# Side-chain replacements in a minibinder against a bacterial ROK family protein

Target, a bacterial ROK family protein: MPNLGFDIGGTNLRVLRLNDDGSSSALQQQQHPNEPEAIISIVVKLARTLIQETTESITTIGVGCAGHVLPTGVIKSSPNLPNFIDFPLKQILEEEIQTQVLVENDANCSAWAEYQIGAG

Starting minibinder, 68 residues: NPEWEGIREIYEAKIEAIEERIAELRAEAARSGGEDAEALLREIGATRLELVAVKKELRLKREAFEAQ

Predicted starting complex, target first:
């Protein structure tokens, strides 16, 4: 279960803290230009900052986006991120951040956020 | 250290060349359509995976050098 989450939409990127007790906190939201290099840069910078600033160890980062995400963490395609074709998102982020990354379809992200937080 | 600097420069040049290739493929994809653009985007994905592998190799070599 990730303890830091990124939700990448077509125009906005949201950052969440995910706690073991099922609670979560929206940390920030910002726009992105829907370009892969810029999206990677934003995620890497935010992740490095949050890892450095927190006293609790961040051991797993979750990343959610719409589309067809392969079990390997490669995005095969995304309707909201049209330049993400066979895009090795997990591999790039893990090398840049040096932390485990799980990439999920955003329906799966909603499920584990809902599952962890409950219906409220 | 001249030996490490030589290794670092070789890897950094390779990384830059791969990044330039990605930029060229992106420009070509932007002026292409349909199946041609999609094929170029897939090639970019494979090329990005190669870039990750090269960056990882440089990082591991740096760590090995620093552990001496």
């Amino acid at each position: 279960m990730p303890n830091l989450g990124f939700d990448i939409g077509g125009t906005n990127l949201r950052v969440l803290r995910l706690n073991d007790d099922g609670s979560s906190s929206a940390l920030q939201q910002q726009q992105h230009p829907n370009e892969p290099e810029a999206i990677i840069s934003i995620v890497v910078k935010l992740a490095r900052t949050l890892i450095q600033e927190t006293t609790e160890s961040i051991t797993t980062i979750g990343v959610g986006c719409a589309g067809h995400v392969l079990p390997t963490g490669v995005i095969k395609s995304s309707p909201n991120l049209p330049n993400f074709i066979d895009f090795p998102l997990k591999q790039i982020l893990e090398e840049e951040i040096q932390t485990q990354v799980l990439v999920e379809n955003d329906a799966n992200c909603s499920a584990w956020a809902e599952y962890q937080i409950g219906a409220g | 250290n001249p030996e490490w600097e030589g290794i670092r420069e070789i890897y950094e040049a390779k990384i830059e060349a791969i990044e330039e290739r990605i930029a060229e493929l992106r420009a070509e994809a932007a002026r292409s359509g349909g199946e041609d653009a999609e094929a170029l985007l897939r090639e970019i994905g494979a090329t990005r995976l190669e870039l990750v592998a090269v960056k990882k190799e440089l990082r591991l070599k740096r760590e090995a050098f620093e552990a001496q």

The target site combined helical residues (Pro36, Glu37, Gln91, Ile92, Glu95 and Glu96) with loop residues, notably Ile85, Asp86, Phe87 and Pro88, forming a nonpolar patch bordered by acidic groups. The binder laid helix 2 across it, while helix 1 contributed Arg26.

All structures and effects on binding were computed rather than measured. Each trial altered the best design so far, the parent, and its replacements were carried forward only where stated. Throughout, replaced residues belong to the binder and their contact partners to the target.

## Trial 1: Arg26 to His, Gly45 to Phe

As a result of these replacements, much predicted affinity was lost. Arg26 had formed a salt bridge with Glu35 and rested against Glu37, while Gly45 in helix 2 grazed Ile85, Asp86 and Pro88. The variant could not be placed reliably. Phenylalanine may have crowded the target loop, although the lost charge could also have mattered.

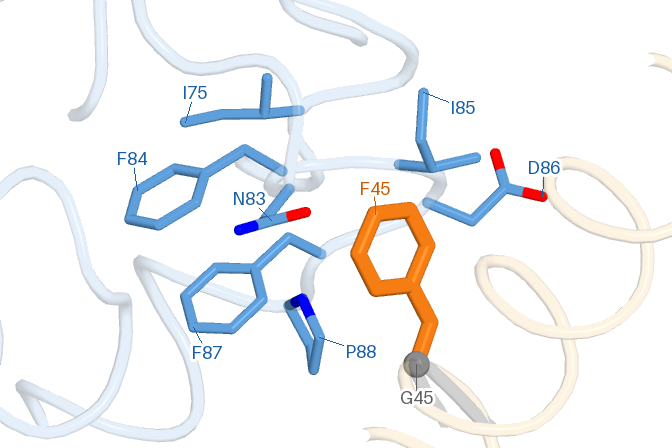
Gly45 to Phe, overlaid on the parent's pose near target Ile85 through Pro88, with the old side chain gray, the new orange and target residues blue. Dashes in these pictures mark polar contacts in a single prediction; the discussion ignores those that don't recur across predictions.

## Trial 2: Val52 to Asn, Arg59 to Asn

This pair was predicted to impair binding severely. In helix 2, Val52 had lain against Gln91, Ile92 and Glu95, and Arg59 had paired with Glu95 and hydrogen-bonded to Gln98. No dependable complex emerged, plausibly because asparagine offers neither a nonpolar surface nor a long, charged arm.

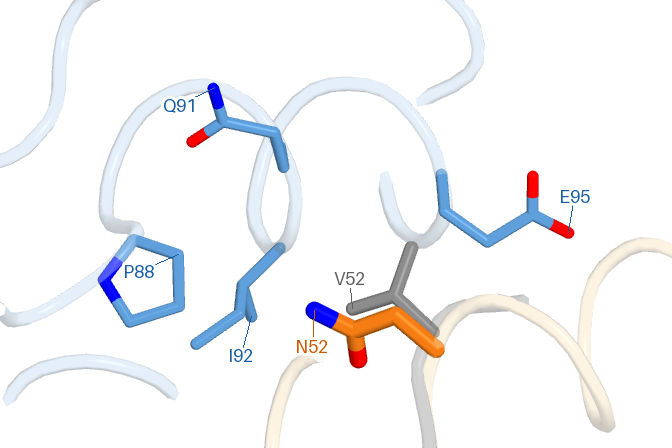
Val52 to Asn, overlaid on the parent's pose near target Gln91, Ile92 and Glu95.

## Trial 3: Pro2 to Ser, Ala13 to Pro, Leu49 to Asn

With these replacements in place, modelled engagement was far worse than the parent's. Leu49 in helix 2 had covered Pro88 and Gln91, whereas the two helix 1 positions had no stable partners. The binding mode became uncertain, perhaps through added polarity at position 49 or distortion of helix 1 by proline.

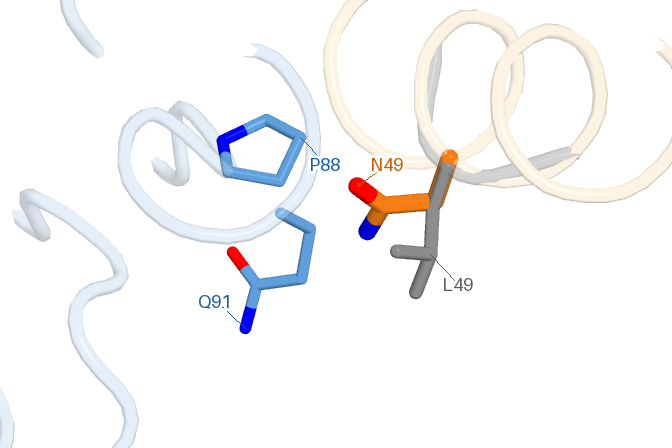
Leu49 to Asn, overlaid on the parent's pose near target Pro88 and Gln91.

## Trial 4: Arg42 to Lys, Lys56 to Arg

Against this exchange in helix 2, the parent remained the better predicted binder. Lys42 kept the salt bridge to Asp86 but lost contact with Ile85. Arg56 formed a salt bridge with Glu95, which lysine had merely touched. Elsewhere, binder Lys55 lost its bridge to Glu96 and Val52 parted from Gln91, so conserving charge did not conserve the interface.

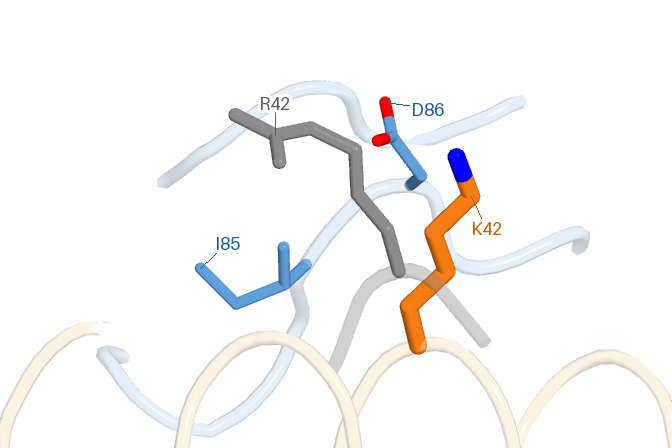
Arg42 to Lys beside target Ile85 and Asp86.

## Trial 5: Leu41 to Tyr, Arg48 to Val

In short, the prediction was far worse binding. Within helix 2, Leu41 had touched Ile85, and Arg48 had paired with Glu37 while lying across Phe87, Pro88 and Ile92. The variant had no reliable placement. Valine was probably too short to span those partners, but its effect was not separated from that of tyrosine.

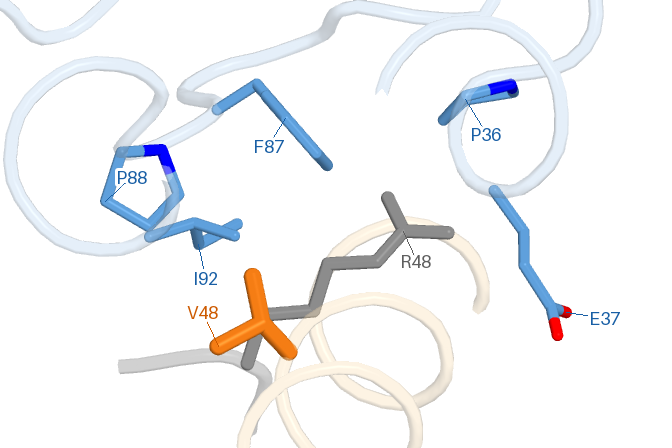
Arg48 to Val near target Glu37, Phe87, Pro88 and Ile92.

## Trial 6: Leu49 to Pro

This variant of the parent was a much weaker predicted binder. Leucine had contacted Pro88 and Gln91, and no trustworthy arrangement was found with proline. Its smaller surface and missing backbone amide hydrogen may have unsettled helix 2 in this particular parent.

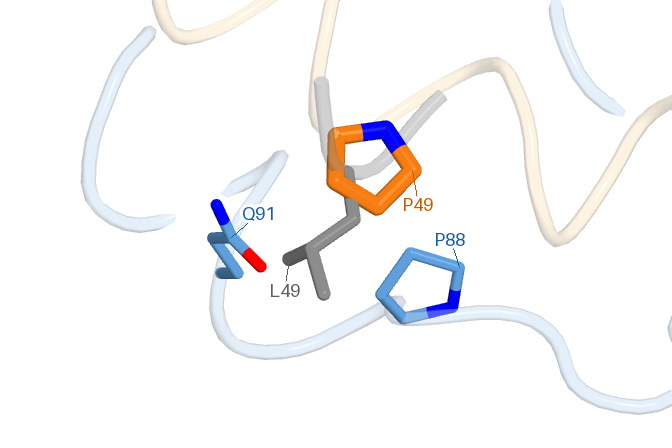
Leu49 to Pro near target Pro88 and Gln91.

## Trial 7: Glu63 to Gln

As a result of this replacement, predicted affinity was gained, and Gln63 was carried forward. Neither side chain, late in helix 2, made lasting contact with the target, although binder Lys55 now leaned on Glu95. Removing a negative charge may have eased repulsion from the acidic site, but direct contacts explained little.

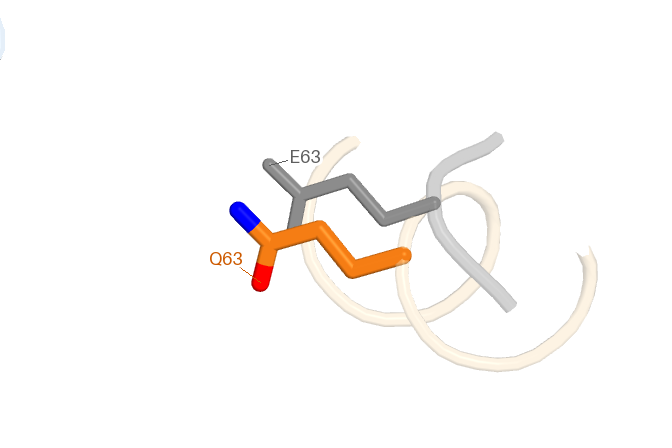
Glu63 to Gln, with no target residue close enough to draw.

## Trial 8: Arg42 to Lys, Arg48 to Tyr

These replacements were predicted to improve binding, and both entered the parent. Tyr48 exchanged the salt bridge to Glu37 for a hydrogen bond, retained Phe87, Pro88 and Ile92, and added packing against Glu37 and Ile40. Lys42 still touched Ile85 and Asp86 but lacked the salt bridge. Binder Arg26 gained contact with Pro36 and lost its bridge to Glu35.

An aromatic ring with a polar tip plausibly suited a nonpolar patch edged by a carboxylate, although neither replacement was tested alone.

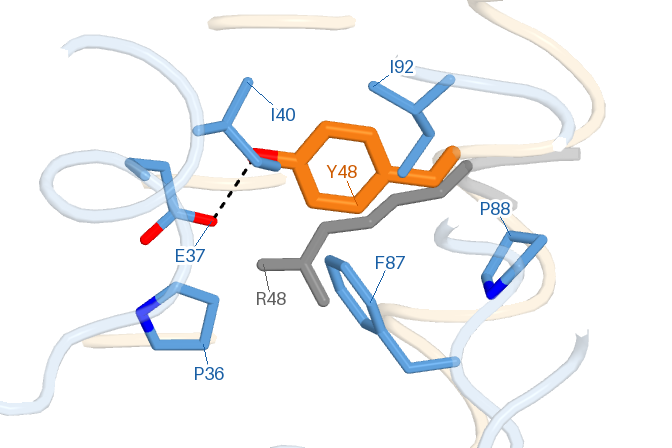
Arg48 to Tyr among target Glu37, Ile40, Phe87, Pro88 and Ile92.

## Trial 9: Arg26 to Tyr, Lys55 to Tyr

With both tyrosines in place, the target was predicted to be engaged far less well. In this parent, Arg26 touched Pro36 and paired with Glu37, while Lys55 in helix 2 touched Glu95 and paired with Glu96. The variant found no convincing orientation, possibly because neutral rings could not replace those salt bridges.

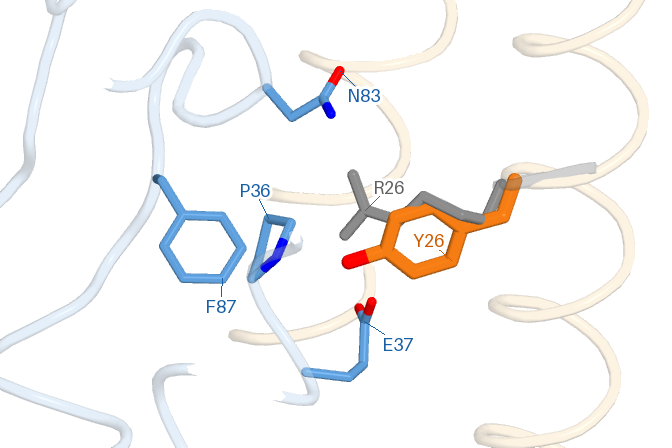
Arg26 to Tyr, overlaid on the parent's pose near target Pro36 and Glu37.

## Trial 10: Arg26 to Trp, Leu49 to Gly, Val52 to Phe

These replacements left the parent by far the better predicted binder. They altered the partners of target Glu37, Pro88 and Ile92 at once, and the complex became ill defined. Lost charge at position 26, helix flexibility at 49 and excess bulk at 52 were all possible causes.

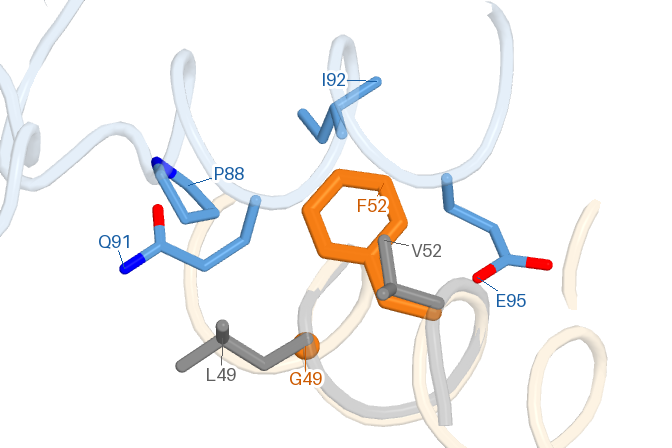
Val52 to Phe and Leu49 to Gly, overlaid on the parent's pose near target Pro88, Gln91, Ile92 and Glu95.

## Trial 11: Glu38 to Leu, Leu41 to Phe, Ile44 to Val

Put briefly, much worse binding was expected. Early in helix 2, Glu38 had brushed Ile85, Leu41 had rested on Asn83 and Ile85, and Ile44 had no consistent partner. Phenylalanine may have fitted the target loop poorly, but without a reliable complex the cause remained open.

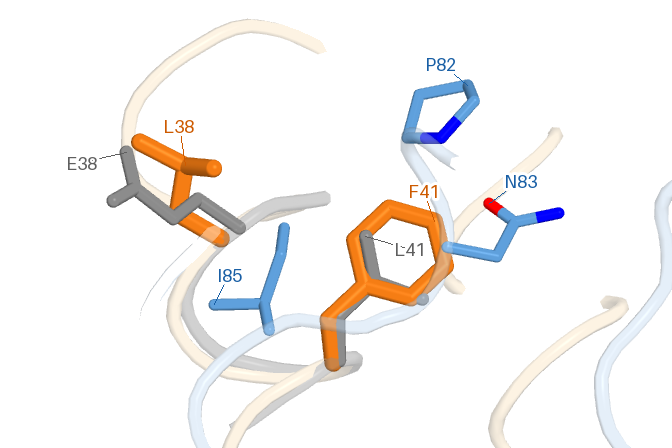
Leu41 to Phe and Glu38 to Leu near target Pro82, Asn83 and Ile85.

## Trial 12: Arg26 to Met, Lys42 to Met, Arg59 to Lys

This variant was computed to be a far weaker binder than its parent, and its placement was uncertain. The methionines removed positive charges beside Glu37 and Asp86. Lys59 kept its charge, but may have lacked the reach with which arginine joined Glu95 and Gln98.

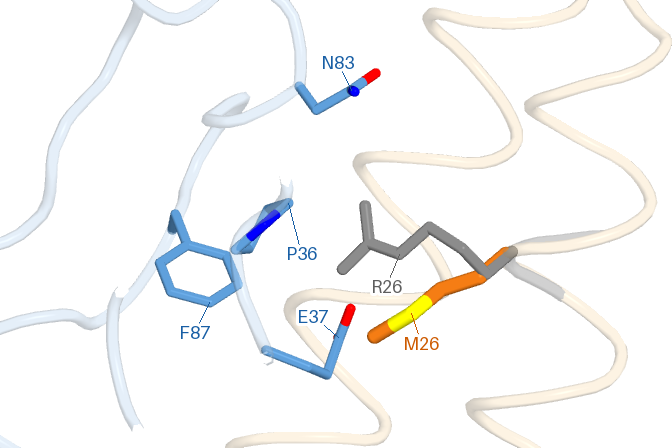
Arg26 to Met, overlaid on the parent's pose near target Pro36 and Glu37.

## Trial 13: Glu24 to Ser, Lys42 to Arg, Leu49 to Pro

These replacements brought a gain in predicted affinity, and all three were kept. Arg42 restored the salt bridge to Asp86 while still touching Ile85, and binder Arg26 added packing against Glu37. Ser24 in helix 1 removed a negative charge at a position without stable target contact.

Pro49 rested on Pro88, as leucine had. The replacement that fared badly in trial 6 was thus accommodated in a different background, although whether it helped or was merely offset could not be determined.

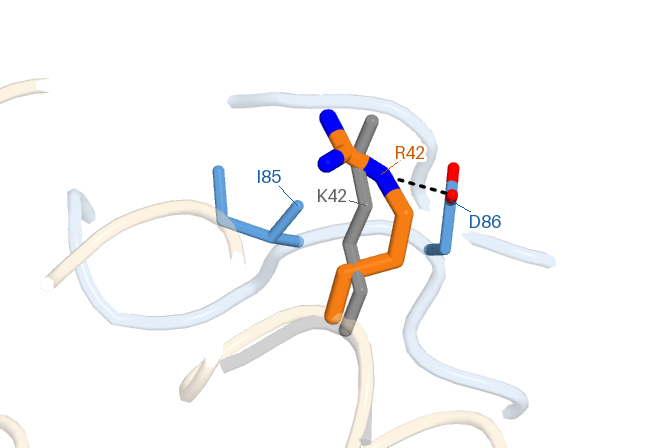
Lys42 to Arg beside target Ile85 and Asp86.

## Trial 14: Ile22 to Met, Arg26 to His

This helix 1 pair was predicted to impair binding greatly. Met22 settled against Glu37, which isoleucine had only grazed. His26 still touched Pro36 and Glu37, but a hydrogen bond replaced the salt bridge. Among other shifts, binder Tyr48 gained Ile40 but lost Pro88 and its hydrogen bond to Glu37. Added packing apparently could not compensate for weaker polar interactions at that glutamate.

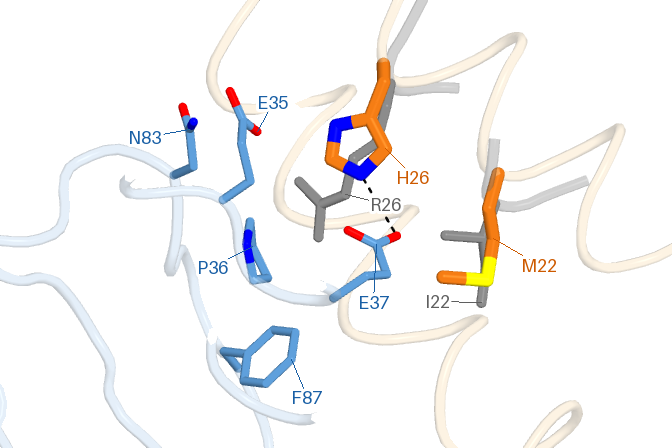
Arg26 to His and Ile22 to Met near target Glu35, Pro36 and Glu37.

## Trial 15: Glu38 to Gln, Leu41 to Val, Tyr48 to Phe

With this set in place, computed engagement fell far below the parent's. Gln38 made fuller contact with Ile85, and Val41 retained Asn83 and Ile85. Phe48 lost the hydrogen bond to Glu37 and the contact with Pro88, while binder Arg26 ceased packing against Glu37. The missing hydroxyl was a plausible cause, though not an isolated one.

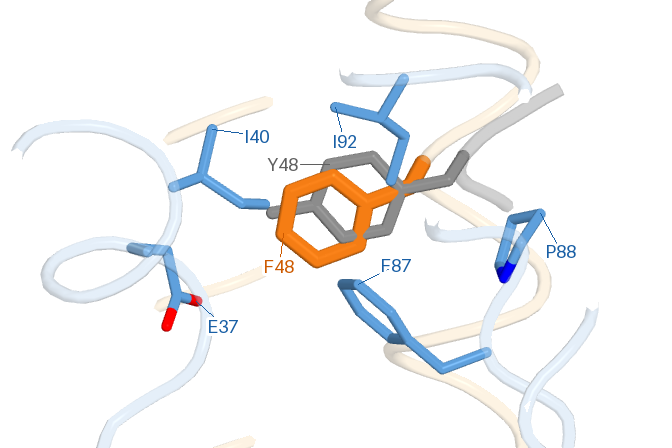
Tyr48 to Phe among target Glu37, Phe87, Pro88 and Ile92.

## Trial 16: Glu38 to Val, Val52 to His

The parent was expected to outperform this variant by a wide margin. Glu38 had scarcely reached Ile85, whereas Val52 had sat among Gln91, Ile92 and Glu95. No credible binding mode emerged, perhaps because the larger, more polar histidine fitted that space poorly.

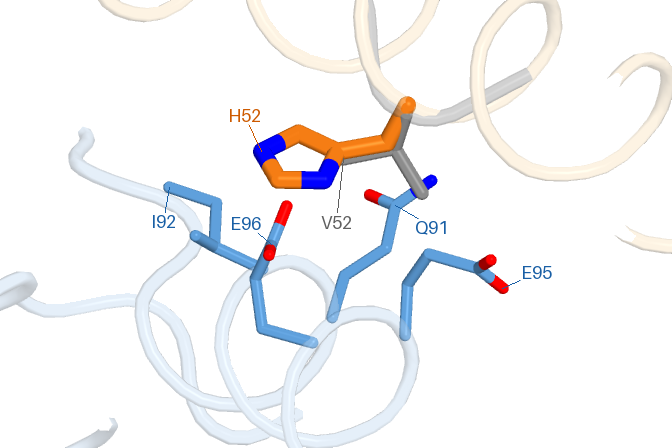
Val52 to His, overlaid on the parent's pose near target Gln91, Ile92 and Glu95.

## Trial 17: Lys55 to Ile

In brief, this replacement gave far worse predicted binding. Lys55 had formed a salt bridge with Glu96, which isoleucine cannot make, and the variant could not be positioned with confidence. As the sole change, it suggested that this charge pair mattered.

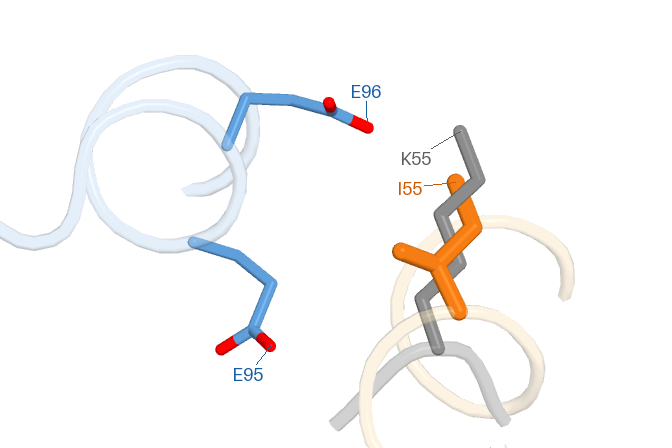
Lys55 to Ile near target Glu95 and Glu96.

## Trial 18: Arg26 to Glu

The charge-reversed variant was a much weaker binder in the prediction. Arg26 had lain against Pro36 and Glu37 and formed a salt bridge with the latter. No settled complex was obtained, consistent with repulsion between the new carboxylate and target Glu37.

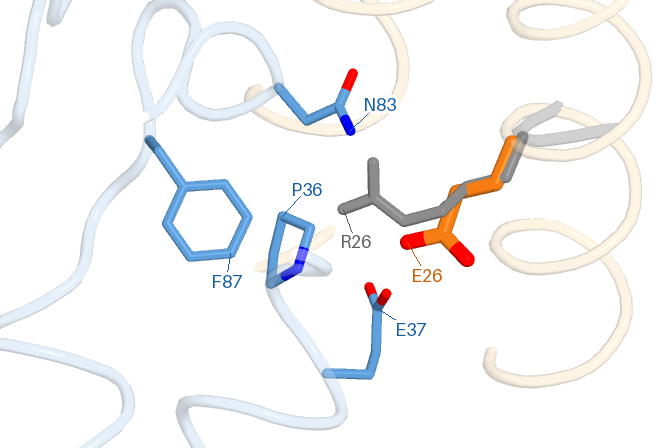
Arg26 to Glu, overlaid on the parent's pose near target Pro36 and Glu37.

## Trial 19: Gly45 to Ala, Tyr48 to Phe, Val52 to Ile

As a result of these replacements, predicted affinity was lost. Ala45 pressed on Phe87, where glycine had only skimmed the target loop. Phe48 again lacked the Glu37 hydrogen bond and the Pro88 contact, and Ile52 kept Ile92 and Glu95 but lost Gln91. The decline again pointed to the hydroxyl, without excluding the other changes.

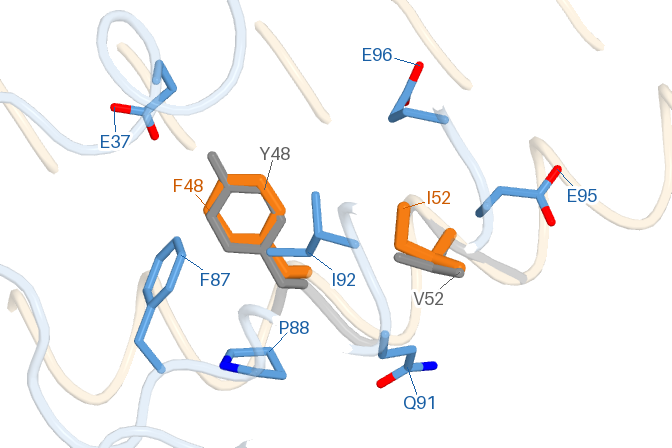
Tyr48 to Phe and Val52 to Ile near target Glu37, Phe87, Ile92 and Glu95.

## What the target wants from a binder

The best design came from trial 13 and differed from the start by Glu24 to Ser, Arg48 to Tyr, Leu49 to Pro and Glu63 to Gln. It was predicted to bind far better than the start, with a confidently modelled interface.

Final sequence: NPEWEGIREIYEAKIEAIEERIASLRAEAARSGGEDAEALLREIGATYPELVAVKKELRLKRQAFEAQ

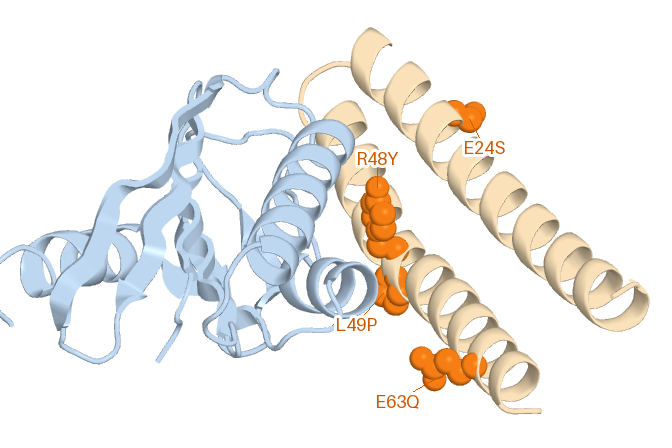
The final complex, with the target pale blue, the binder pale orange and side chains that differ from the start as orange spheres.

The predictions favored a closely packed centre flanked by positive charges. At binder position 48 they preferred tyrosine, with its ring on target Phe87, Pro88 and Ile92 and a hydrogen bond to Glu37. Around it they favored compact side chains: Leu41 against Asn83 and Ile85, Val52 against Gln91, Ile92 and Glu95, and a small residue at 45. Proline at 49 covered target Pro88, but its acceptability depended on the background.

At the edges, binder Arg26, Arg42, Lys55 and Arg59 paired with target Glu37, Asp86, Glu96 and Glu95, respectively, with single replacements supporting positions 26 and 55 most directly. Removing an acidic side chain outside the interface was also favored at position 63. The predictions argued against neutralizing or reversing the basic residues and, less certainly because the changes came in groups, against bulky rings at 41, 45 or 52, polar residues at 52, and loss of the hydroxyl at 48.